Ranking minibinder variants against a DUF1893 domain-containing protein

The target is a DUF1893 domain-containing protein from Candidatus Faecousia sp., or possibly one domain of it.

Target sequence: MNPRKNDFERAVSLLHRDGYTCVLCDRDRVLTSREHGLTPLIRLLDTNESLQDMAAADHLIGRAAALLLLAAGVKAVYGEVMSEEAHRLLSDAGLCVEYGTLVPEILNRAGTAPCPMEQAAAAVTDPAEVLPVLRKAMQELQKQ

Starting binder sequence: SAELARRHREAEAVIDILQHAITQLEQQGKRNPGKNAPKLRRARSLLADQQRELAEVKRRRRQ

Predicted complex (target, then binder):
């Protein structure tokens, strides 16, 4: 049996059922979070725990989350809402990618402009460089 | 308690993400209305669960 398929279905099920903001699964592990926004992905990348080849499920996946997931080495991604650019980024990198709803871009909570974290991610092209940029952007938003 | 403070923060975070996702689905779901309705129902059900959790945590913290 393909471990990524079963892991993928488990991650999506938990996201839909149990009030998590982010879920990652592999054959042996289930990693869950109820933290804000990109905090779970940033924290996991900071901890040296390998996320290589895991399946990830999240409610909102734009360019910022996609770059973090690429940096983490995950191989399968589900976004309940996914931006077109995130889909291209992940698909072009060869990941298994599915989504609930594909949208042109991730808007802020009022629906009036791009999400601030998407704006921060716009200048980053190399996933290896994304973590310090997004950590700084998140810290700046928290000061407000 | 530290446990109640953590539950408060977590419920707020999940509510925020679900509301953010619902905004996207409501504003951009016109293109796929049949595929979108079950996702809205699920997101709204999860939101309601977390709103009840937040209300319970606030009640216990008031003491």

All the structures and binding effects here are computed predictions, not measurements.

Round 1 changes His20 to Asp in the binder's first helix. The histidine rests against target Leu60, Arg109 and Cys115 and hydrogen bonds to the backbone of Leu107. If this replacement is introduced, binding is predicted to weaken, so the starting design stays. Asp20 forms a salt bridge with target Arg109, but gives up the Leu107 bond and the Cys115 contact. A charge pair probably cannot make up for a ring long enough to reach that backbone.

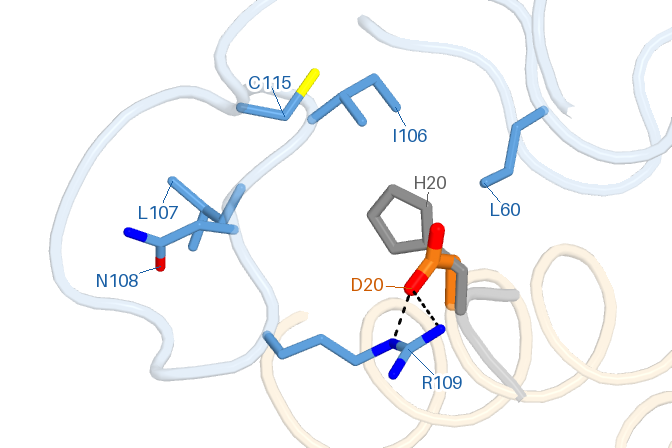
His20 to Asp near target Leu60, Leu107, Arg109 and Cys115, with the old side chain gray, the new one orange and target residues blue. Only one of the repeated predictions is pictured each time, with dashes for its possible hydrogen bonds; the discussion ignores those that don't recur across predictions.

Round 2 combines His20 to Glu with Gln24 to Ile. Gln24 lies one turn along from the histidine, touches target Val81 and Leu107, and also bonds to the Leu107 backbone. Against the best design so far, the pair is predicted to make a far poorer binder. The variant cannot be placed reliably on the target, so there are no new contacts to read. Replacing both partners of that backbone is a plausible cause.

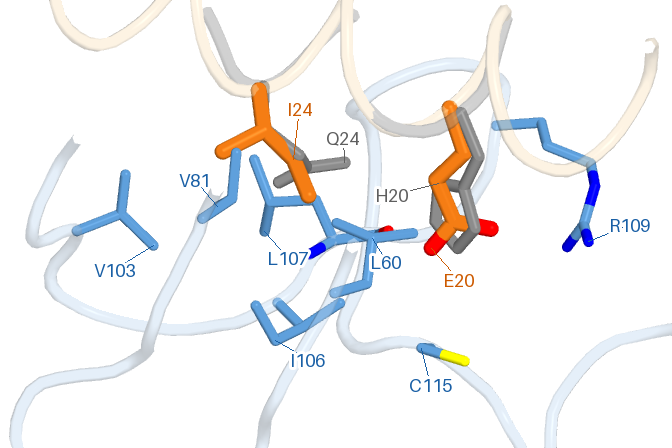
His20 to Glu and Gln24 to Ile, overlaid on the earlier pose near target Leu60, Val81, Leu107 and Arg109.

Round 3 tries Gln24 to Ala alone, trimming the side chain that reaches target Val81 and Leu107. For this variant, the modelled interface binds far worse, and the binder's position is again uncertain. Alanine has neither the length nor the polar tip of glutamine, which suggests that packing and hydrogen bonding here help anchor the helix.

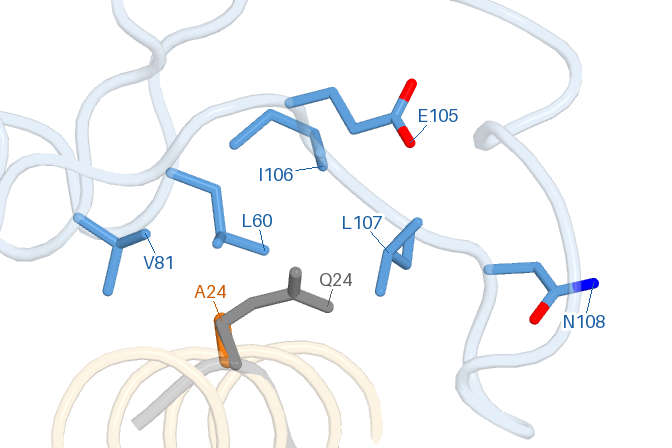
Gln24 to Ala, overlaid on the earlier pose near target Val81 and Leu107.

Round 4 changes Gln27 to Arg, further along the first helix, where the glutamine only grazes target Leu107 and Gly111. Predicted binding surpasses that of the best design so far, and Arg27 is carried forward. It lies against target Gly111 and hydrogen bonds to the backbone of Ala110 and Gly111, while binder Asp16 gains a bond to target His36. The likely advantage in this design is a longer side chain that can donate bonds to the loop's carbonyls.

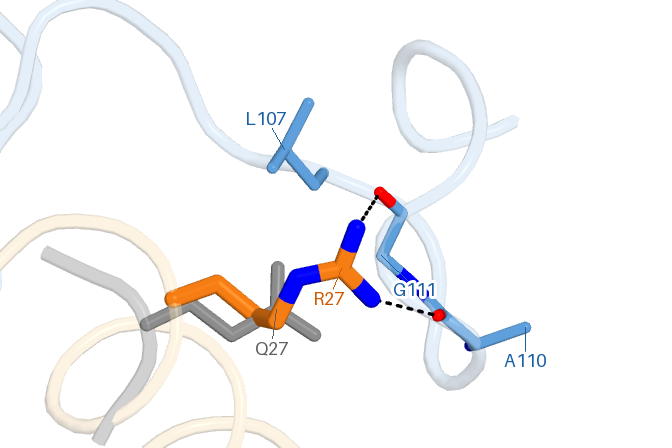
Gln27 to Arg beside target Leu107, Ala110 and Gly111.

Round 5 pairs Ala13 to Tyr with His20 to Phe. Ala13 tucks against target Glu35 and His36, and His20 holds the target's Leu107 backbone. According to the prediction, this variant binds far worse than the best design so far, and no dependable binding arrangement emerges. Tyrosine may be too bulky for the alanine's space, and phenylalanine has no side-chain group to make the hydrogen bond, but either replacement could be responsible.

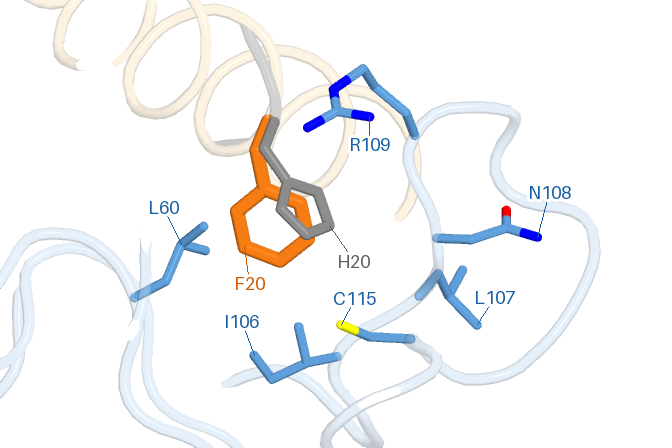
His20 to Phe, overlaid on the earlier pose near target Leu60, Leu107 and Arg109.

Round 6 changes Gln28 to Met. This first-helix glutamine touches target Val103, Pro104 and Leu107 and bonds to the backbone of Glu105. With methionine introduced, binding is expected to weaken, so it is not kept. Met28 meets target Thr101, Val103 and Pro104 without the Glu105 bond, and binder Arg27 loses its bond to target Ala110. Perhaps this flexible side chain packs too loosely to repay those losses.

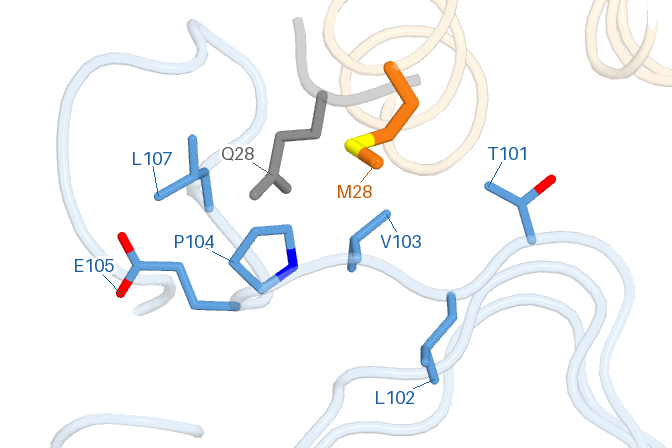
Gln28 to Met beside target Thr101, Val103, Pro104 and Glu105.

Round 7 changes Lys39 to Ser in the binder's second helix, where the lysine leans on target Gly100. Against the best design so far, this is predicted to give a far better binder, and Ser39 is carried forward. The serine hydrogen bonds to target Glu80 and Thr101, and binder Asn36 now also touches Thr101. A lysine near a glutamate looks attractive on paper, but this one makes no salt bridge. A short hydroxyl side chain seems to suit the spacing much better.

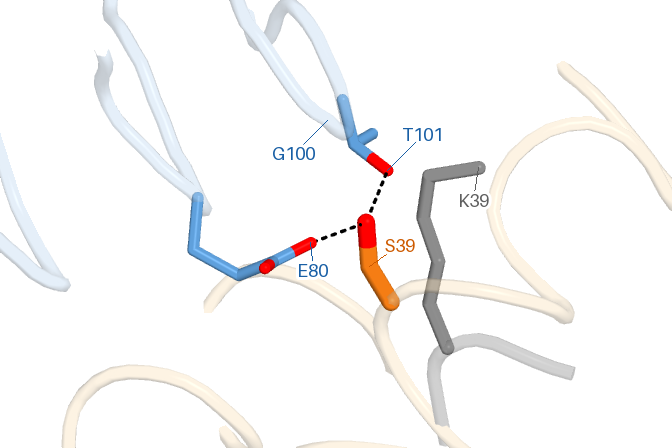
Lys39 to Ser beside target Glu80, Gly100 and Thr101.

Round 8 combines Ile17 to Val with Gln28 to Phe. Ile17 sits against target Thr21 and His59, while Gln28 touches target Val103 and Pro104 and bonds to the Glu105 backbone. For this variant, the interface is predicted to bind better, and both replacements are kept. Val17 retains the isoleucine's partners and adds target His36, and Phe28 covers target Thr101, Val103 and Pro104. Methionine reaches those same residues in round 6, so either a rigid ring fits them better or the valine supplies the gain. The round cannot separate the two.

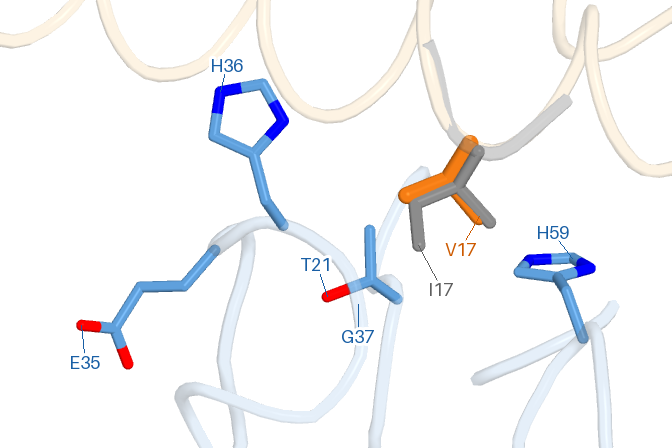
Ile17 to Val beside target Thr21, His36 and His59.

Round 9 pairs Ala21 to Leu with Gln24 to Phe. Ala21 touches target Leu60, and Gln24 both contacts and bonds to target Leu107. Computed binding trails that of the best design so far by a wide margin. Leu21 meets target His59, Glu80 and Val81 instead of Leu60. Phe24 spreads over target Val81, Val103, Ile106 and Leu107 but makes no backbone bond. That missing bond, crowding from the larger side chains, or both may outweigh the extra hydrophobic contact.

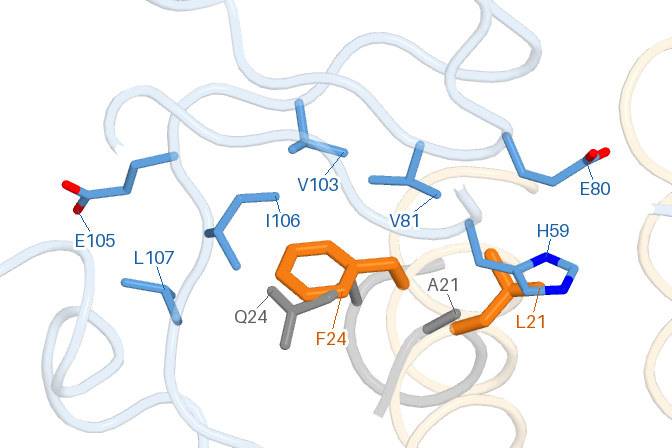
Ala21 to Leu and Gln24 to Phe among target His59, Glu80, Val81, Val103 and Leu107.

Round 10 changes Lys35 to Glu, at a second-helix position that only brushes target Thr101. According to the prediction, the variant binds about as well as the best design so far, and Lys35 stays. Glu35 makes the same glancing contact, so the position is probably too peripheral for the charge reversal to matter.

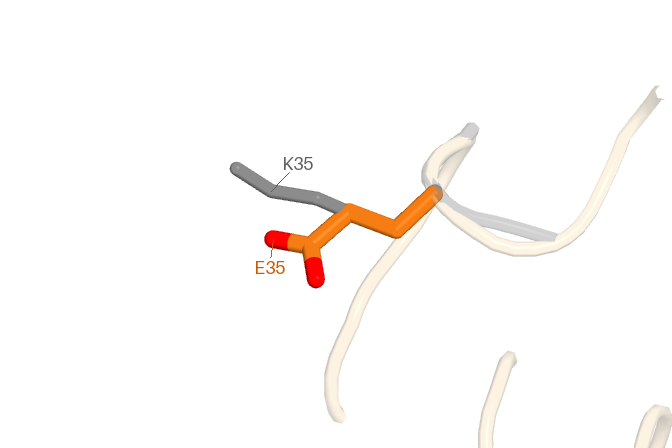
Lys35 to Glu, with no target residue near enough to be drawn.

Round 11 combines Phe28 to Pro with Ser39 to Lys. The phenylalanine covers target Thr101, Val103 and Pro104, and the serine bonds to target Glu80 and Thr101. If both are introduced, binding is predicted to weaken greatly. Pro28 makes no lasting contact, and Lys39 rests on target Gly100 and Thr101 without the serine's bonds. Round 7 already argues against the lysine, and proline likely adds to the cost by removing the ring and straining the helix.

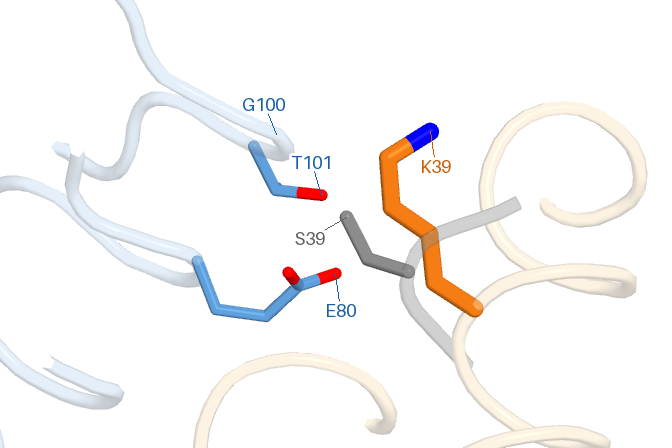
Ser39 to Lys beside target Glu80, Gly100 and Thr101.

Round 12 changes Leu25 to Ala, where the first helix presses on target Val81 and Thr101. Against the best design so far, this is predicted to leave a much poorer binder. Ala25 still touches Thr101 but no longer reaches Val81. Binder Phe28 also loses target Thr101, and binder Ser39 loses its bond to that residue's backbone. Leucine apparently fills a space over these strands and steadies the contacts around it.

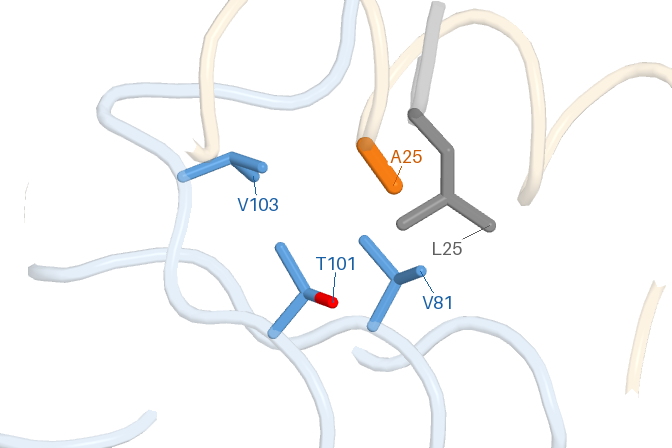
Leu25 to Ala beside target Val81, Thr101 and Val103.

Round 13 pairs Leu18 to Thr with His20 to Tyr. Leu18 touches target His59, while His20 lies on target Leu60 and Arg109 and bonds to the Leu107 backbone. For this variant, the modelled interface binds about the same, and neither replacement is kept. Thr18 has no consistent partner, but Tyr20 preserves the backbone bond and adds packing against target Ile106 and Leu107. A ring with a polar group therefore seems acceptable at position 20, although a gain at one site could be hiding a loss at the other.

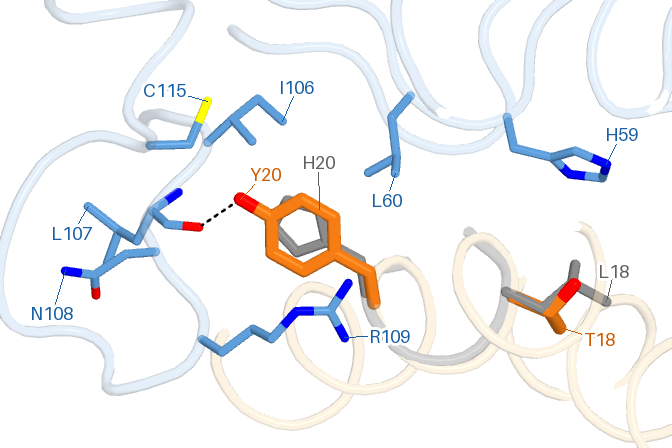
Leu18 to Thr and His20 to Tyr near target His59, Leu60, Ile106, Leu107 and Arg109.

Round 14 combines Arg27 to Gln with Phe28 to Tyr. At this stage Arg27 simply rests on target Leu107, and Phe28 on target Thr101, Val103 and Pro104. Predicted binding resembles that of the best design so far, which stays in place. Both new residues keep their predecessors' partners, suggesting that either aromatic ring serves at position 28 and the hydroxyl adds little.

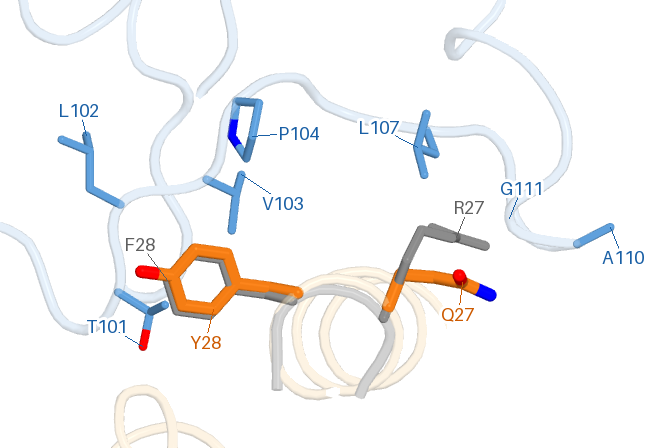
Arg27 to Gln and Phe28 to Tyr near target Thr101, Val103, Pro104 and Leu107.

Round 15 changes Gln24 to Tyr, replacing the amide that bonds to the target's Leu107 backbone. According to the prediction, the variant binds worse than the best design so far. Tyr24 touches target Val81 and Val103 and bonds to the backbone of both Glu105 and Leu107, so its own contacts do not explain the drop. Its bulk may unsettle other binder residues, since Arg27, Phe28 and Ser39 lose packing against target Leu107, Thr101 and Glu80, respectively.

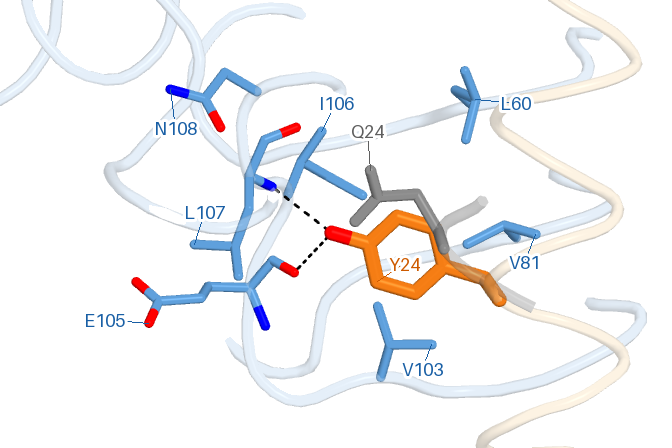
Gln24 to Tyr beside target Val81, Val103, Glu105 and Leu107.

Round 16 changes Leu25 to Trp, at the contact with target Val81 and Thr101. If tryptophan goes in, binding is expected to weaken. Trp25 keeps both partners, adds target Glu80 and hydrogen bonds to Thr101. Meanwhile binder Phe28 loses its packing on target Thr101, and binder Ser39 its packing on target Glu80. The large ring probably competes with its neighbours for surface, which together with round 12 points to a leucine-sized space.

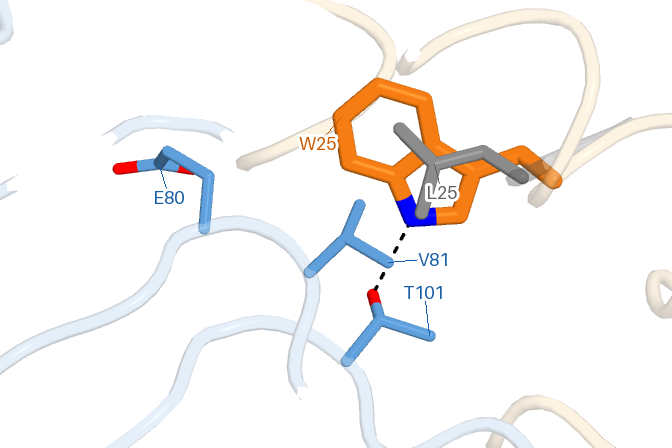
Leu25 to Trp beside target Glu80, Val81 and Thr101.

Round 17 tries Arg27 to Gln alone, where the arginine lies against target Leu107. Against the best design so far, this is predicted to leave binding essentially unchanged, and Arg27 stays. Gln27 keeps the Leu107 contact, and binder Thr23 gains a bond to the backbone of target Arg109. The arginine's backbone bonds from round 4 are already absent from the best design so far, which may be why it no longer has an edge.

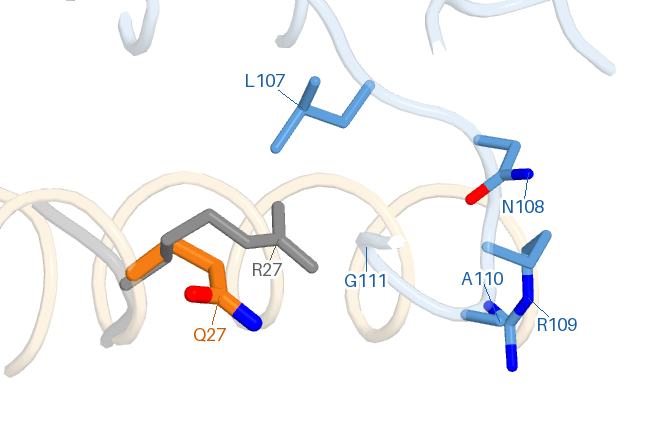
Arg27 to Gln beside target Leu107, Arg109, Ala110 and Gly111.

Round 18 pairs Arg42 to Glu with Leu46 to Tyr in the second helix. Both old residues touch target His16, and Arg42 also hydrogen bonds to target His16 and Tyr78 and forms a salt bridge with Glu80. For this variant, the interface is predicted to bind far worse, and the pair is dropped. Tyr46 stays on His16 and bonds to its backbone, but Glu42 loses the arginine's interactions and puts a negative charge beside Glu80. That reversal is the likelier cause, though it is not tested alone.

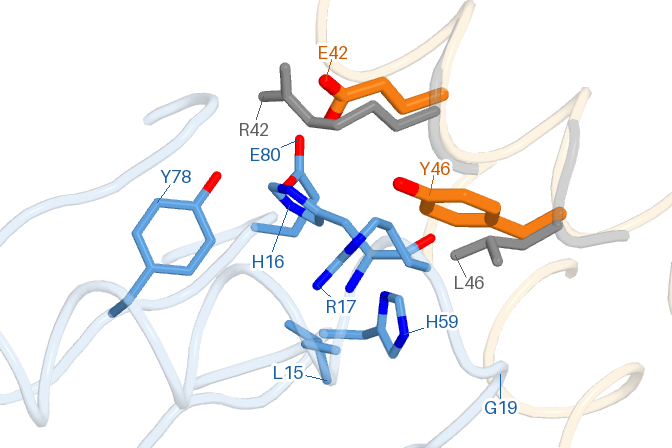
Arg42 to Glu and Leu46 to Tyr near target His16, Tyr78 and Glu80.

The best design overall is the one from round 8, carrying Ile17 to Val, Gln27 to Arg, Gln28 to Phe and Lys39 to Ser. It is predicted to bind far better than the starting design, and its interface is modelled with confidence.

Best binder sequence: SAELARRHREAEAVIDVLQHAITQLERFGKRNPGKNAPSLRRARSLLADQQRELAEVKRRRRQ

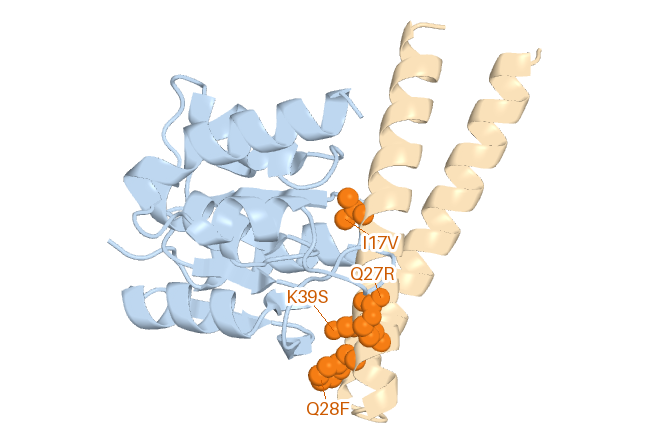
The whole final complex, with the target pale blue, the binder pale orange and the side chains that differ from the start as orange spheres.

For this target, the predictions favor a first helix that hydrogen bonds to the loop backbone at target Leu107. That calls for a polar ring at binder position 20, histidine or possibly tyrosine, and for glutamine at 24. Beside them, they favor a medium-sized hydrophobic residue at 25 against target Val81 and Thr101, and an aromatic ring at 28 over target Val103 and Pro104, a gain seen only together with valine at 17. On the second helix, they favor serine at 39 to bond with target Glu80 and Thr101, and probably arginine at 42 to pair with Glu80. Binder position 27 takes arginine or glutamine once the rest is in place, and 35 tolerates either charge.

The predictions argue against aspartate at binder position 20, alanine or a large aromatic at 24 or 25, methionine at 28 and lysine at 39. Paired replacements also cast doubt, less directly, on bulky residues at 13 and 21, proline at 28 and a negative charge at 42. Bigger side chains often touch more of this target without improving predicted binding, so check what each one costs its neighbours.